Biochemist: The target is an HTH merR-type domain-containing protein from Sphaerisporangium, and the sequence we use may be only one of its domains.
Target sequence: MTRGAKAVVEATGVPRTTLMRWVEEGLLQPRPRGRGTPQEWPAAEVAIAVLLARLVAAGMHTAPAAAVARTVVAFGLDEVELGQGLTLKIAPPPI
The binder is a nanobody, a single antibody domain of 113 residues, numbered straight along the chain.
Starting nanobody sequence: QVQLQESGGGLVQAGGSLRLSCAASGNDFFILQMGWYRQAPGKEREFVAAIIGSNKPKYADSVKGRFTISRDNAKNTVYLQMNSLKPEDTAVYYCASNGWLYWGQGTQVTVSS

A model of the two together, with the target as the first chain:
């Protein structure tokens, strides 16, 4: 199931301009079409976008946040070791 | 941005071995996961192996027991030791990091009968 950009804006809670900037920077990779064209978002990419937004909201810089979000979704993780003896646990967002 | 550079591909006979390397470089980068994907002609790109975090390897079932992934964190380099190679291992092997965020250009591995 794929979603349009409007649904992703709603799911992430970030402005559309922020979402599109992350796509332009390659941090999010919706299905191909050039920049500035309507895009399709597979369920996995929506999940990555939501987690990226959560991590950025929690204070993580975008590049490491994207690394974490993509790795967590790609490998189905509920936690990730960040190094230096630190572990990040990923739980469902509070409702 | 992160740049990934693969090396070590080539032609090898069935039953032989190759070692692939992928060096990561770039400015102000964070690499949580490194791994290998491969794509044979006419097929979809498929997962081969990855190291997640400090030292947690994962393997596709088709390569488990034959391939070993390792990482040298000081050099930001990942290695894929490929033993007991089969013709069906023939593919372009891609280094990838952080859940497909960064990709190398690929290195050809050809295994002849």
């Amino acid at each position: 199931m794929t979603r349009g950009a409007k649904a992703v804006v709603e799911a992430t809670g970030v402005p559309r301009t922020t979402l599109m900037r992350w796509v332009e920077e390659g941090l999010l990779q919706p299905r191909p079409r050039g920049r500035g064209t309507p895009q399709e978002w597979p369920a996995a990419e929506v999940a990555i976008a939501v987690l990226l937004a959560r991590l950025v909201a929690a204070g993580m810089h975008t590049a490491p946040a994207a690394a974490v979000a993509r790795t967590v979704v790609a490998f189905g993780l509920d936690e990730v070791e960040l190094g230096q003896g630190l572990t990040l646990k990923i739980a469902p967002p509070p409702i | 941005q992160v740049q990934l550079q693969e090396s070590g591909g080539g032609l090898v006979q069935a039953g032989g071995s190759l070692r692939l390397s992928c060096a990561a470089s770039g400015n102000d980068f964070f690499i949580l996961q490194m791994g290998w994907y491969r794509q044979a002609p006419g097929k979809e790109r498929e997962f081969v192996a990855a190291i997640i975090g400090s030292n947690k390897p994962k393997y596709a079932d088709s390569v488990k027991g034959r391939f070993t992934i390792s990482r040298d964190n000081a050099k930001n380099t990942v290695y894929l030791q490929m033993n007991s190679l089969k013709p069906e291992d023939t593919a372009v092997y891609y280094c990838a990091s952080n859940g497909w965020l960064y990709w190398g250009q690929g290195t050809q591995v050809t295994v002849s009968s």
How does it sit on the target?

Structural biologist: In the model, all three CDR loops touch a largely greasy patch. From CDR1, the nanobody's F30 packs on the target's P64 and A67, L32 on V68, T71 and V80, and Q33 on T71 and F75. That same F75 meets F47 from the framework and A50 and I52 from CDR2, and I52 also reaches L77. S54 hydrogen-bonds to E81. In CDR3, N98 packs on A67, the backbone of G99 hydrogen-bonds to R70, and L101 packs on L27 and R70. All of this is computed: nobody has measured a structure or tested binding, so every effect we discuss is a model's prediction.

Biochemist: Then take the CDR2 lysine first. What does K56G do?

Structural biologist: The mutant is predicted to bind more weakly, so the starting design remains the template. K56 has no steady partner on the target, and the model finds no dependable placement for the mutant. The contacts therefore don't explain the loss.

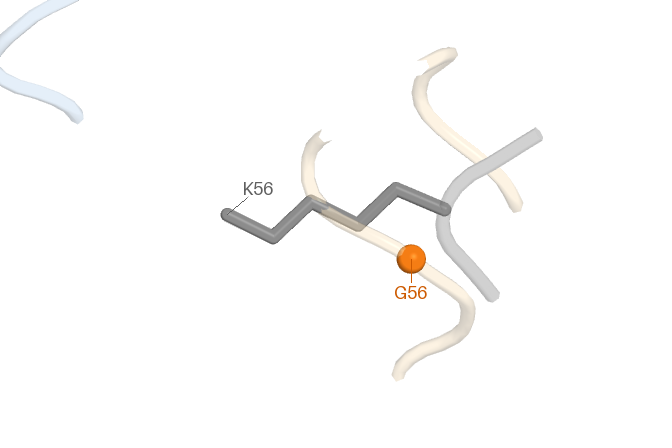
K56G in close-up, with the old side chain in gray and the new one in orange; no target residue, which would be blue, is close enough to be drawn. Here and below, any dashes link polar atoms that lie close in one sampled model; the text goes by what most predictions agree on, which may be fewer bonds.

Biochemist: What about L32V/G99A, which trims a side chain in CDR1 and adds a methyl in CDR3?

Structural biologist: It comes out behind in the prediction, and the template stands. L32 packs on the target's V68, T71 and V80, while G99 offers its backbone to R70. The mutant's pose is too uncertain to show what replaces those contacts. Valine is smaller than leucine and may fill the greasy site less well, but the pair can't tell us which replacement does the harm.

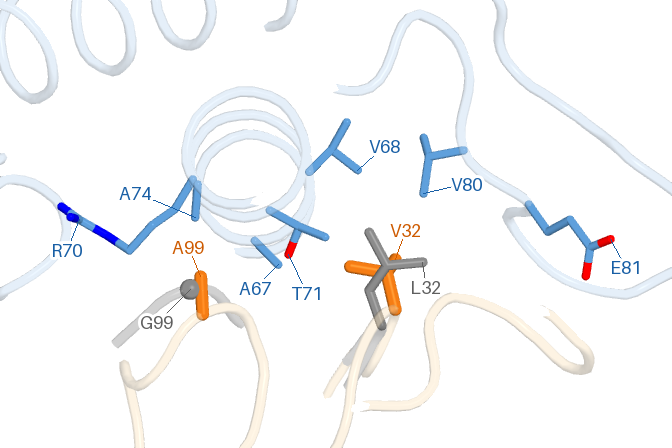
L32V/G99A in close-up, with the target's A67, V68, R70, T71, A74, V80 and E81.

Biochemist: Next is F30I/N55D: an aromatic becomes aliphatic in CDR1, and CDR2 gains a negative charge.

Structural biologist: Predicted binding is far weaker, and the template is unchanged. F30 packs on the target's P64 and A67; N55 has no lasting contact. With no reliable pose for the mutant, I can't divide the blame. One possible factor is that D55 brings a negative charge to the loop that already faces the target's acidic E81.

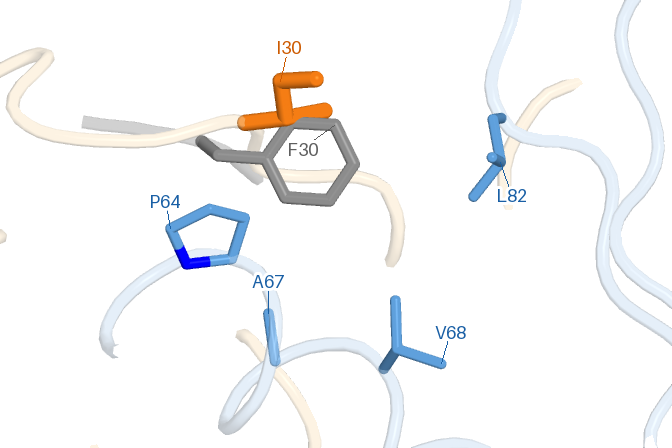
F30I from the F30I/N55D mutant, laid onto the earlier design's pose, with the target's P64, A67, V68 and L82.

Biochemist: Suppose position 30 stays aromatic: F30Y/N98S?

Structural biologist: That mutant is expected to reduce affinity, so we keep the template. Both original residues pack on the target's A67, and F30 also covers P64. The model gives no trustworthy view of the new contacts. Tyrosine's hydroxyl may be unwelcome against such apolar neighbors, though N98S could equally be responsible.

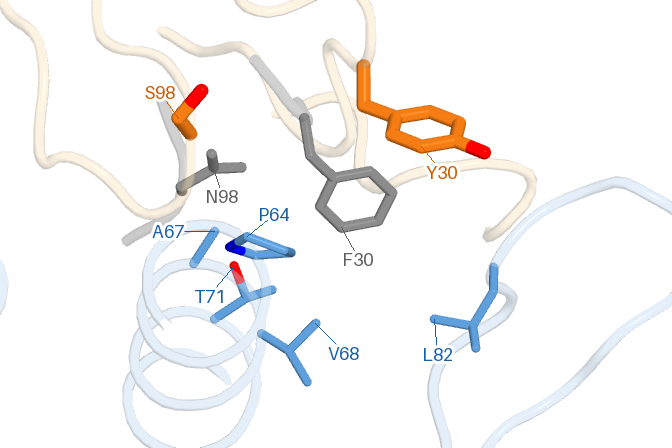
F30Y/N98S in close-up, with the target's P64, A67, V68, T71 and L82.

Biochemist: K56G could also be combined with a change in CDR3. How does K56G/W100G fare?

Structural biologist: It is predicted to bind more tightly and becomes the new template. W100 only grazes the target's Q29 and R70; G100 instead makes a backbone hydrogen bond to Q29. L32 and L101 both gain packing on A67, while L101 gives up R70. Residue 56 still has no steady contact. Since K56G alone is predicted to be worse, the gain seems to need W100G, perhaps because losing the bulky indole lets the loop sit closer. W100G alone is untested.

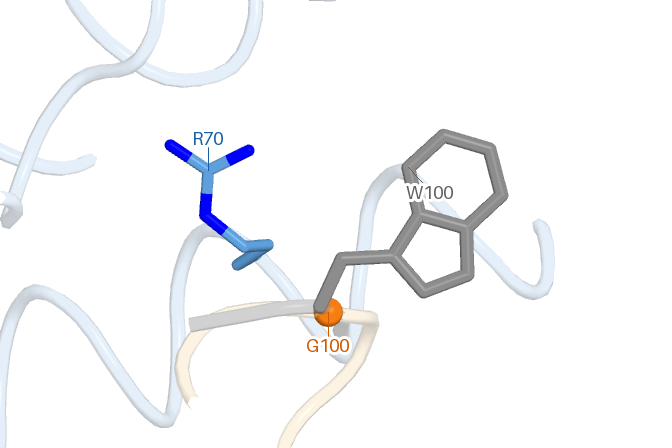
W100G from the K56G/W100G mutant, with the target's R70.

Biochemist: On that template, what happens with S54G/G99N?

Structural biologist: A large predicted loss, so K56G/W100G remains the template. S54 hydrogen-bonds to the target's E81 through both its backbone and its side chain, and glycine has no side chain to offer. G99 lies lightly against R70, T71, A74 and F75, where asparagine adds bulk. Either change could hurt, and the mutant's placement is too unsure to separate them.

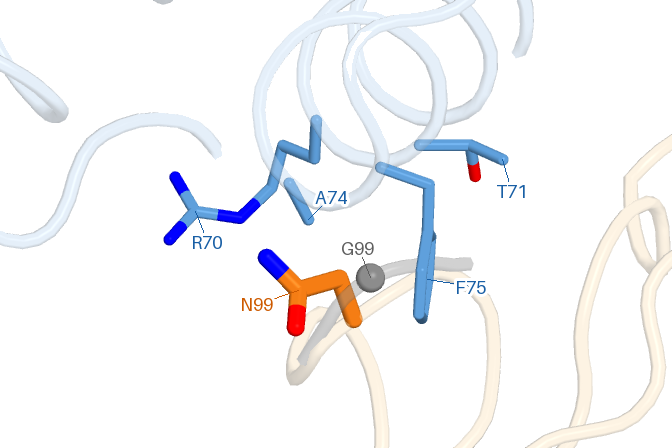
G99N from the S54G/G99N mutant, with the target's R70, T71, A74 and F75.

Biochemist: Isoleucine at position 30 can be tried with a different partner. What does D28T/F30I do?

Structural biologist: Predicted binding is stronger, and both replacements carry forward into the template. Oddly, the contacts don't show why. F30 packs on the target's P64 and A67, whereas I30 touches A63 and A67 only lightly, and residue 28 has no steady contact before or after. The pair leaves the credit unassigned. It does show that isoleucine is acceptable here, despite the poor forecast for F30I/N55D on the starting design.

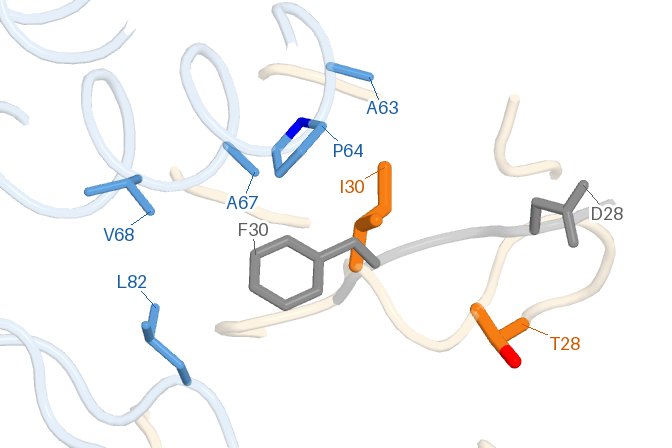
D28T/F30I in close-up, with the target's A63, P64, A67, V68 and L82.

Biochemist: Does the new glycine in CDR3 tolerate a small side chain, as in G100S?

Structural biologist: The prediction puts this one behind, so the glycine stays in the template. The backbone hydrogen bond from G100 to the target's Q29 disappears, leaving S100 in slight contact with Q29 and R70. G99 picks up a backbone hydrogen bond to R70, but that evidently doesn't compensate. Even serine's small side chain may disturb how this stretch of loop settles.

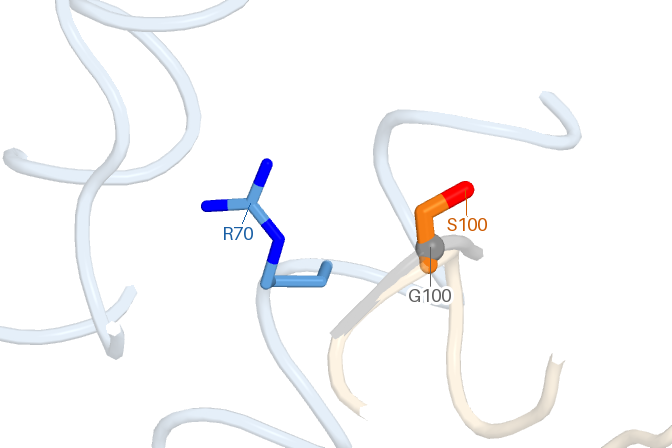
G100S in close-up, with the target's R70.

Biochemist: And F29A, which cuts a large aromatic in CDR1 down to a methyl?

Structural biologist: This mutant is expected to enhance affinity, and it becomes the template. Neither F29 nor A29 has a steady contact with the target, but the neighboring I30 now packs on A63. A plausible reading is that a bulky side chain with no partner on the target can be given up, leaving its neighbor freer to settle.

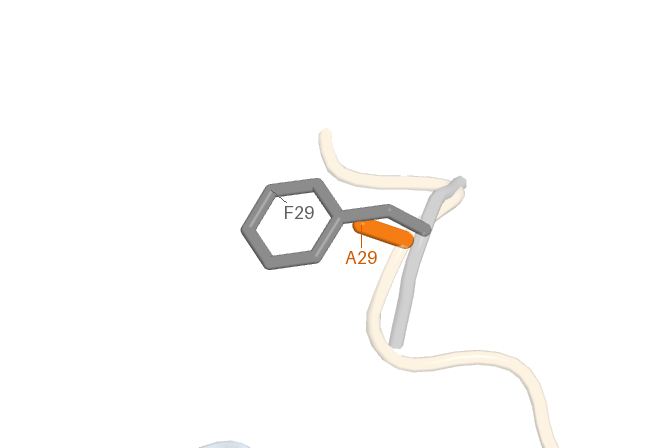
F29A in close-up; no target residue is close enough to be drawn.

Biochemist: Now larger side chains at two earlier positions: S54Y/G99Q?

Structural biologist: It falls far behind in the prediction, and the template holds. S54 is again giving the target's E81 two hydrogen bonds, and G99 again rests lightly by R70, T71, A74 and F75. Both replacements are much bulkier than what they replace, which may be the trouble. The model can't place the mutant with confidence, so the blame stays shared.

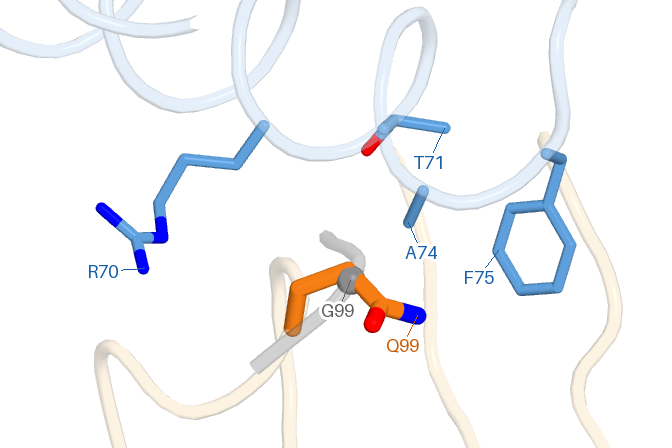
G99Q from the S54Y/G99Q mutant, with the target's R70, T71, A74 and F75.

Biochemist: What if CDR3 takes an aromatic and an amide side by side, G99Y/G100Q?

Structural biologist: Predicted affinity drops sharply, so the template is kept, even though the contact list looks richer. Y99 packs on the target's I48, R70 and A74 and adds a backbone hydrogen bond to R70. Q100 keeps the backbone bond to Q29, L32 gains T71, and L101 gains R70. In exchange, I30 loses its packing on A63 and S54 loses its backbone bond to E81. The added bulk may pull the other loops out of place, so new contacts in one loop don't guarantee a better fit overall.

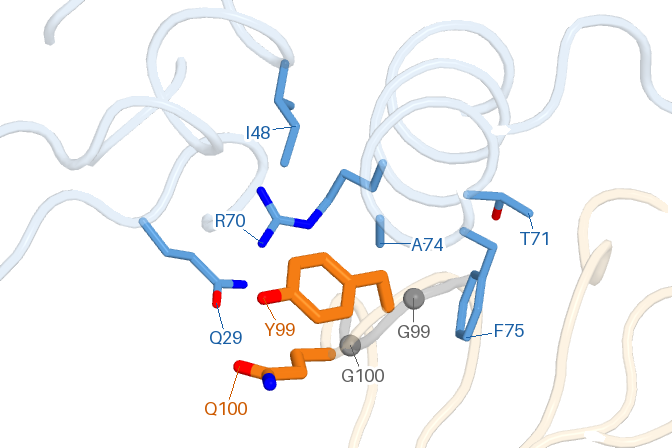
G99Y/G100Q in close-up, with the target's Q29, I48, R70, T71, A74 and F75.

Biochemist: Back to CDR1 for a subtle one, I30L.

Structural biologist: It is predicted to bind more weakly, and isoleucine stays in the template. Both side chains pack on the target's A63 and P64, so the listed contacts don't account for the difference. The two are equally greasy isomers, which leaves shape as the likely cause.

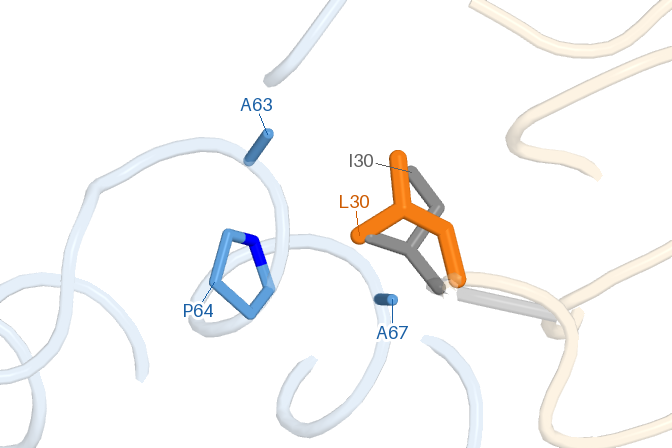
I30L in close-up, with the target's A63, P64 and A67.

Biochemist: N55D was paired with another change before. What does it do alone, on the current template?

Structural biologist: Practically nothing: predicted affinity is about the same, and the template keeps N55. The asparagine lies lightly against the target's E81, and aspartate puts a second negative charge close to it. Like charges repel, so I'd expect some penalty, but the model shows none worth counting.

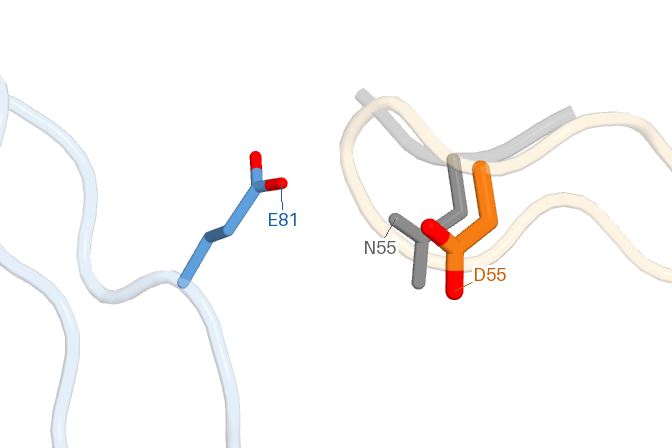
N55D in close-up, with the target's E81.

Biochemist: Position 99 has only changed in company so far. What about G99S alone?

Structural biologist: A steep predicted loss, and this time one replacement accounts for it. The template keeps G99. S99 packs on the target's R70, and K58 gains packing on F75, yet neither contact rescues the mutant. With R70, T71, A74 and F75 all close by, there is probably little room for any side chain.

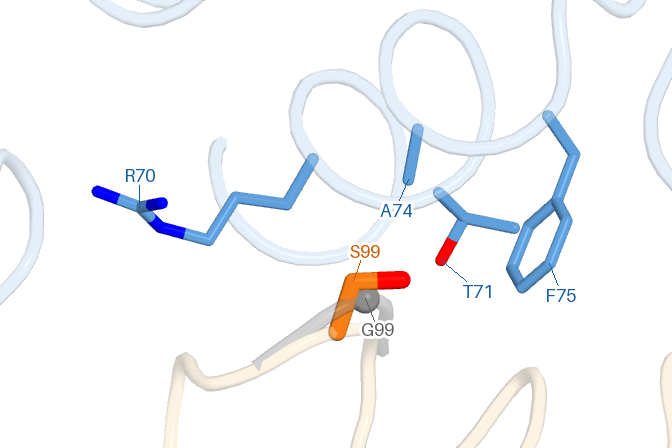
G99S in close-up, with the target's R70, T71, A74 and F75.

Biochemist: And G99T/L101I, with a branched side chain at each position?

Structural biologist: Much weaker in the prediction, so the template is unchanged. L101 packs on the target's L27, A66 and A67, and the mutant has no pose firm enough to show what isoleucine does there. Given G99S, threonine at 99 is a likely culprit, but L101I isn't cleared.

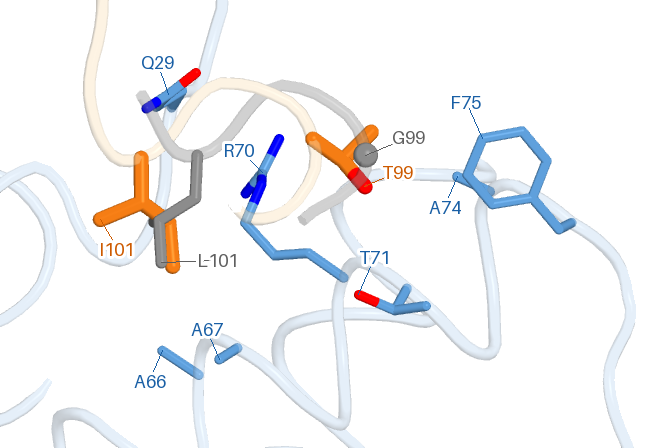
G99T/L101I in close-up, with the target's Q29, A66, A67, R70, T71, A74 and F75.

Biochemist: How about P57L, at the edge of CDR2?

Structural biologist: No real change is predicted, and P57 stays in the template. Neither proline nor leucine makes a steady contact with the target, which fits the flat result.

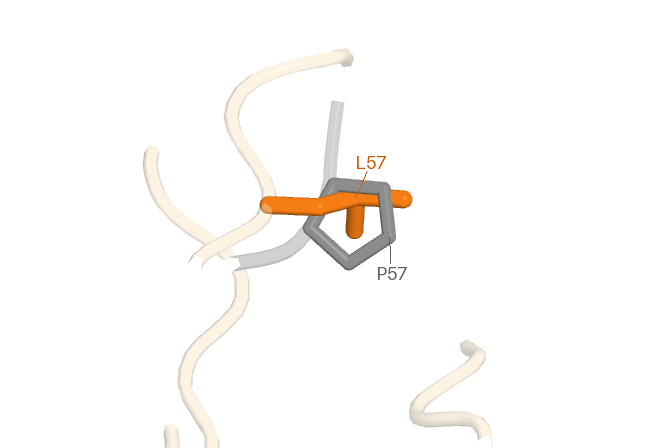
P57L in close-up; no target residue is close enough to be drawn.

Biochemist: Then two CDR1 changes together, I30L/L32V?

Structural biologist: The pair comes out behind, and the template stays put. L30 still packs on the target's A63 and P64. L32 covers A67, V68 and V80, while V32 covers T71 and V80. Elsewhere, I52 gains L77 and L101 gains R70, but G100 loses its backbone hydrogen bond to Q29. I30L is already unfavorable alone, so the extra cost of the smaller valine, if any, is unclear.

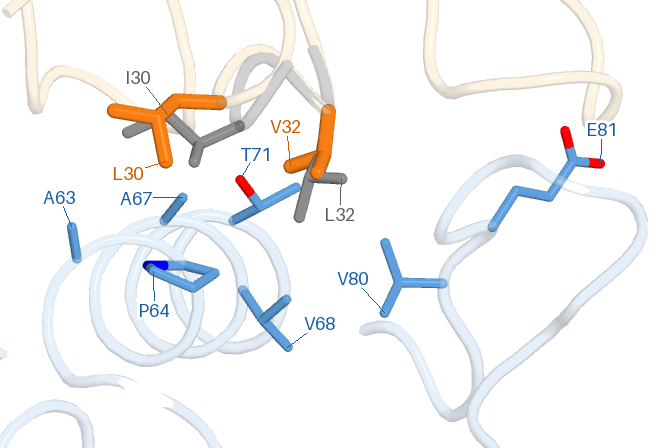
I30L/L32V in close-up, with the target's A63, P64, A67, V68, T71, V80 and E81.

Biochemist: What does I52E/L101W do, with a charge in CDR2 and a large aromatic in CDR3?

Structural biologist: It is predicted to bind far more weakly, and the template survives. I52 packs on the target's F75, a poor neighbor for glutamate's charge. L101 sits against L27, A66 and A67, where tryptophan is much larger. The mutant has no settled pose, so the two effects can't be separated.

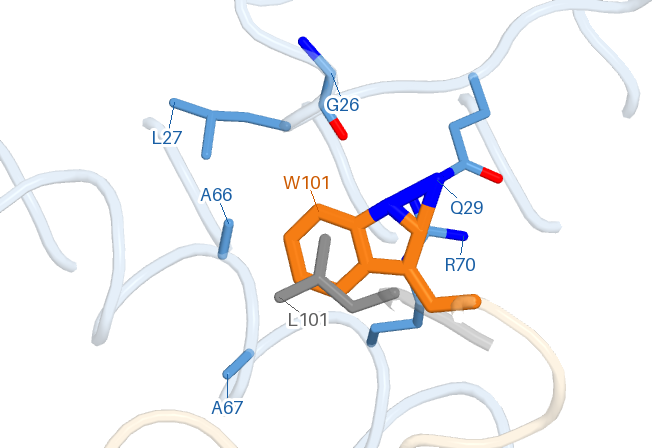
L101W from the I52E/L101W mutant, with the target's G26, L27, Q29, A66, A67 and R70.

Biochemist: And G100R/L101K, two positive charges in CDR3?

Structural biologist: Another large predicted loss, leaving the template as it was. G100 provides the backbone hydrogen bond to the target's Q29, and L101 the greasy packing on L27, A66 and A67. Two positive charges near the target's own R70 are likely to be unfavorable. No clear pose emerges, and the pair doesn't say which replacement matters more.

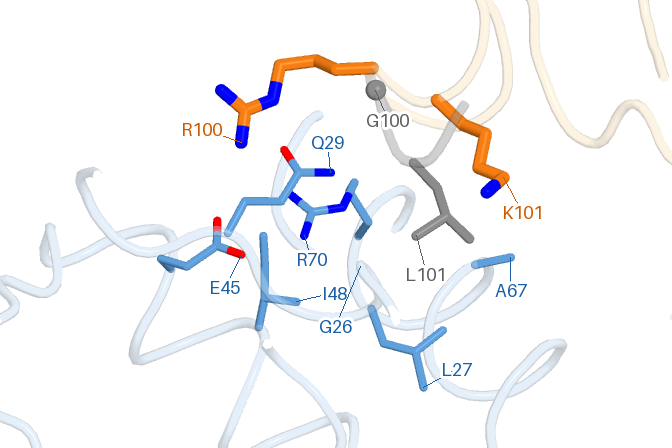
G100R/L101K in close-up, with the target's G26, L27, Q29, E45, I48, A67 and R70.

Biochemist: Which design stands at the end, then?

Structural biologist: The F29A mutant, which carries D28T/F29A/F30I/K56G/W100G relative to the start. It is predicted to bind far more tightly than the starting design, though the model is only moderately confident in its interface.
Final nanobody sequence: QVQLQESGGGLVQAGGSLRLSCAASGNTAIILQMGWYRQAPGKEREFVAAIIGSNGPKYADSVKGRFTISRDNAKNTVYLQMNSLKPEDTAVYYCASNGGLYWGQGTQVTVSS

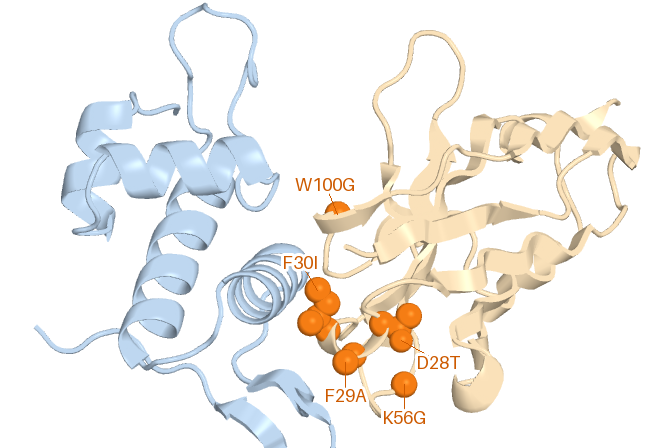
The whole final complex, with the target in pale blue, the nanobody in pale orange and the side chains that differ from the start as orange spheres.

Biochemist: So what does this target want from a binder?

Structural biologist: The predictions favor greasy side chains of the right shape over the helical patch. At position 30, isoleucine packs on the target's A63 and P64 and is favored over leucine. At 32, leucine covers A67, V68 and V80; valine appears only in losing pairs, so the case for leucine is suggestive. Leucine at 101 fills the site by L27, A66 and A67. Isoleucine, tryptophan and lysine all do badly there, but always alongside another change.

The target's F75 is the hub, met by Q33, F47, A50 and I52. Only I52 is ever replaced, by glutamate in a losing pair, so keeping that spot uncharged is sensible but unproven. S54 is worth keeping for its hydrogen bonds to E81, with the same caution, since both of its replacements come with a change at G99.

The predictions favor glycine at both 99 and 100. Every side chain tried at 99 is in a losing mutant, and serine fails there alone. At 100, serine alone costs the backbone bond to Q29, and the larger replacements fare no better in their pairs. Positions 55 and 57 look tolerant, as the single changes there alter little. What to avoid is bulk or charge in the tip of CDR3, and judging a mutant by how many contacts it gains.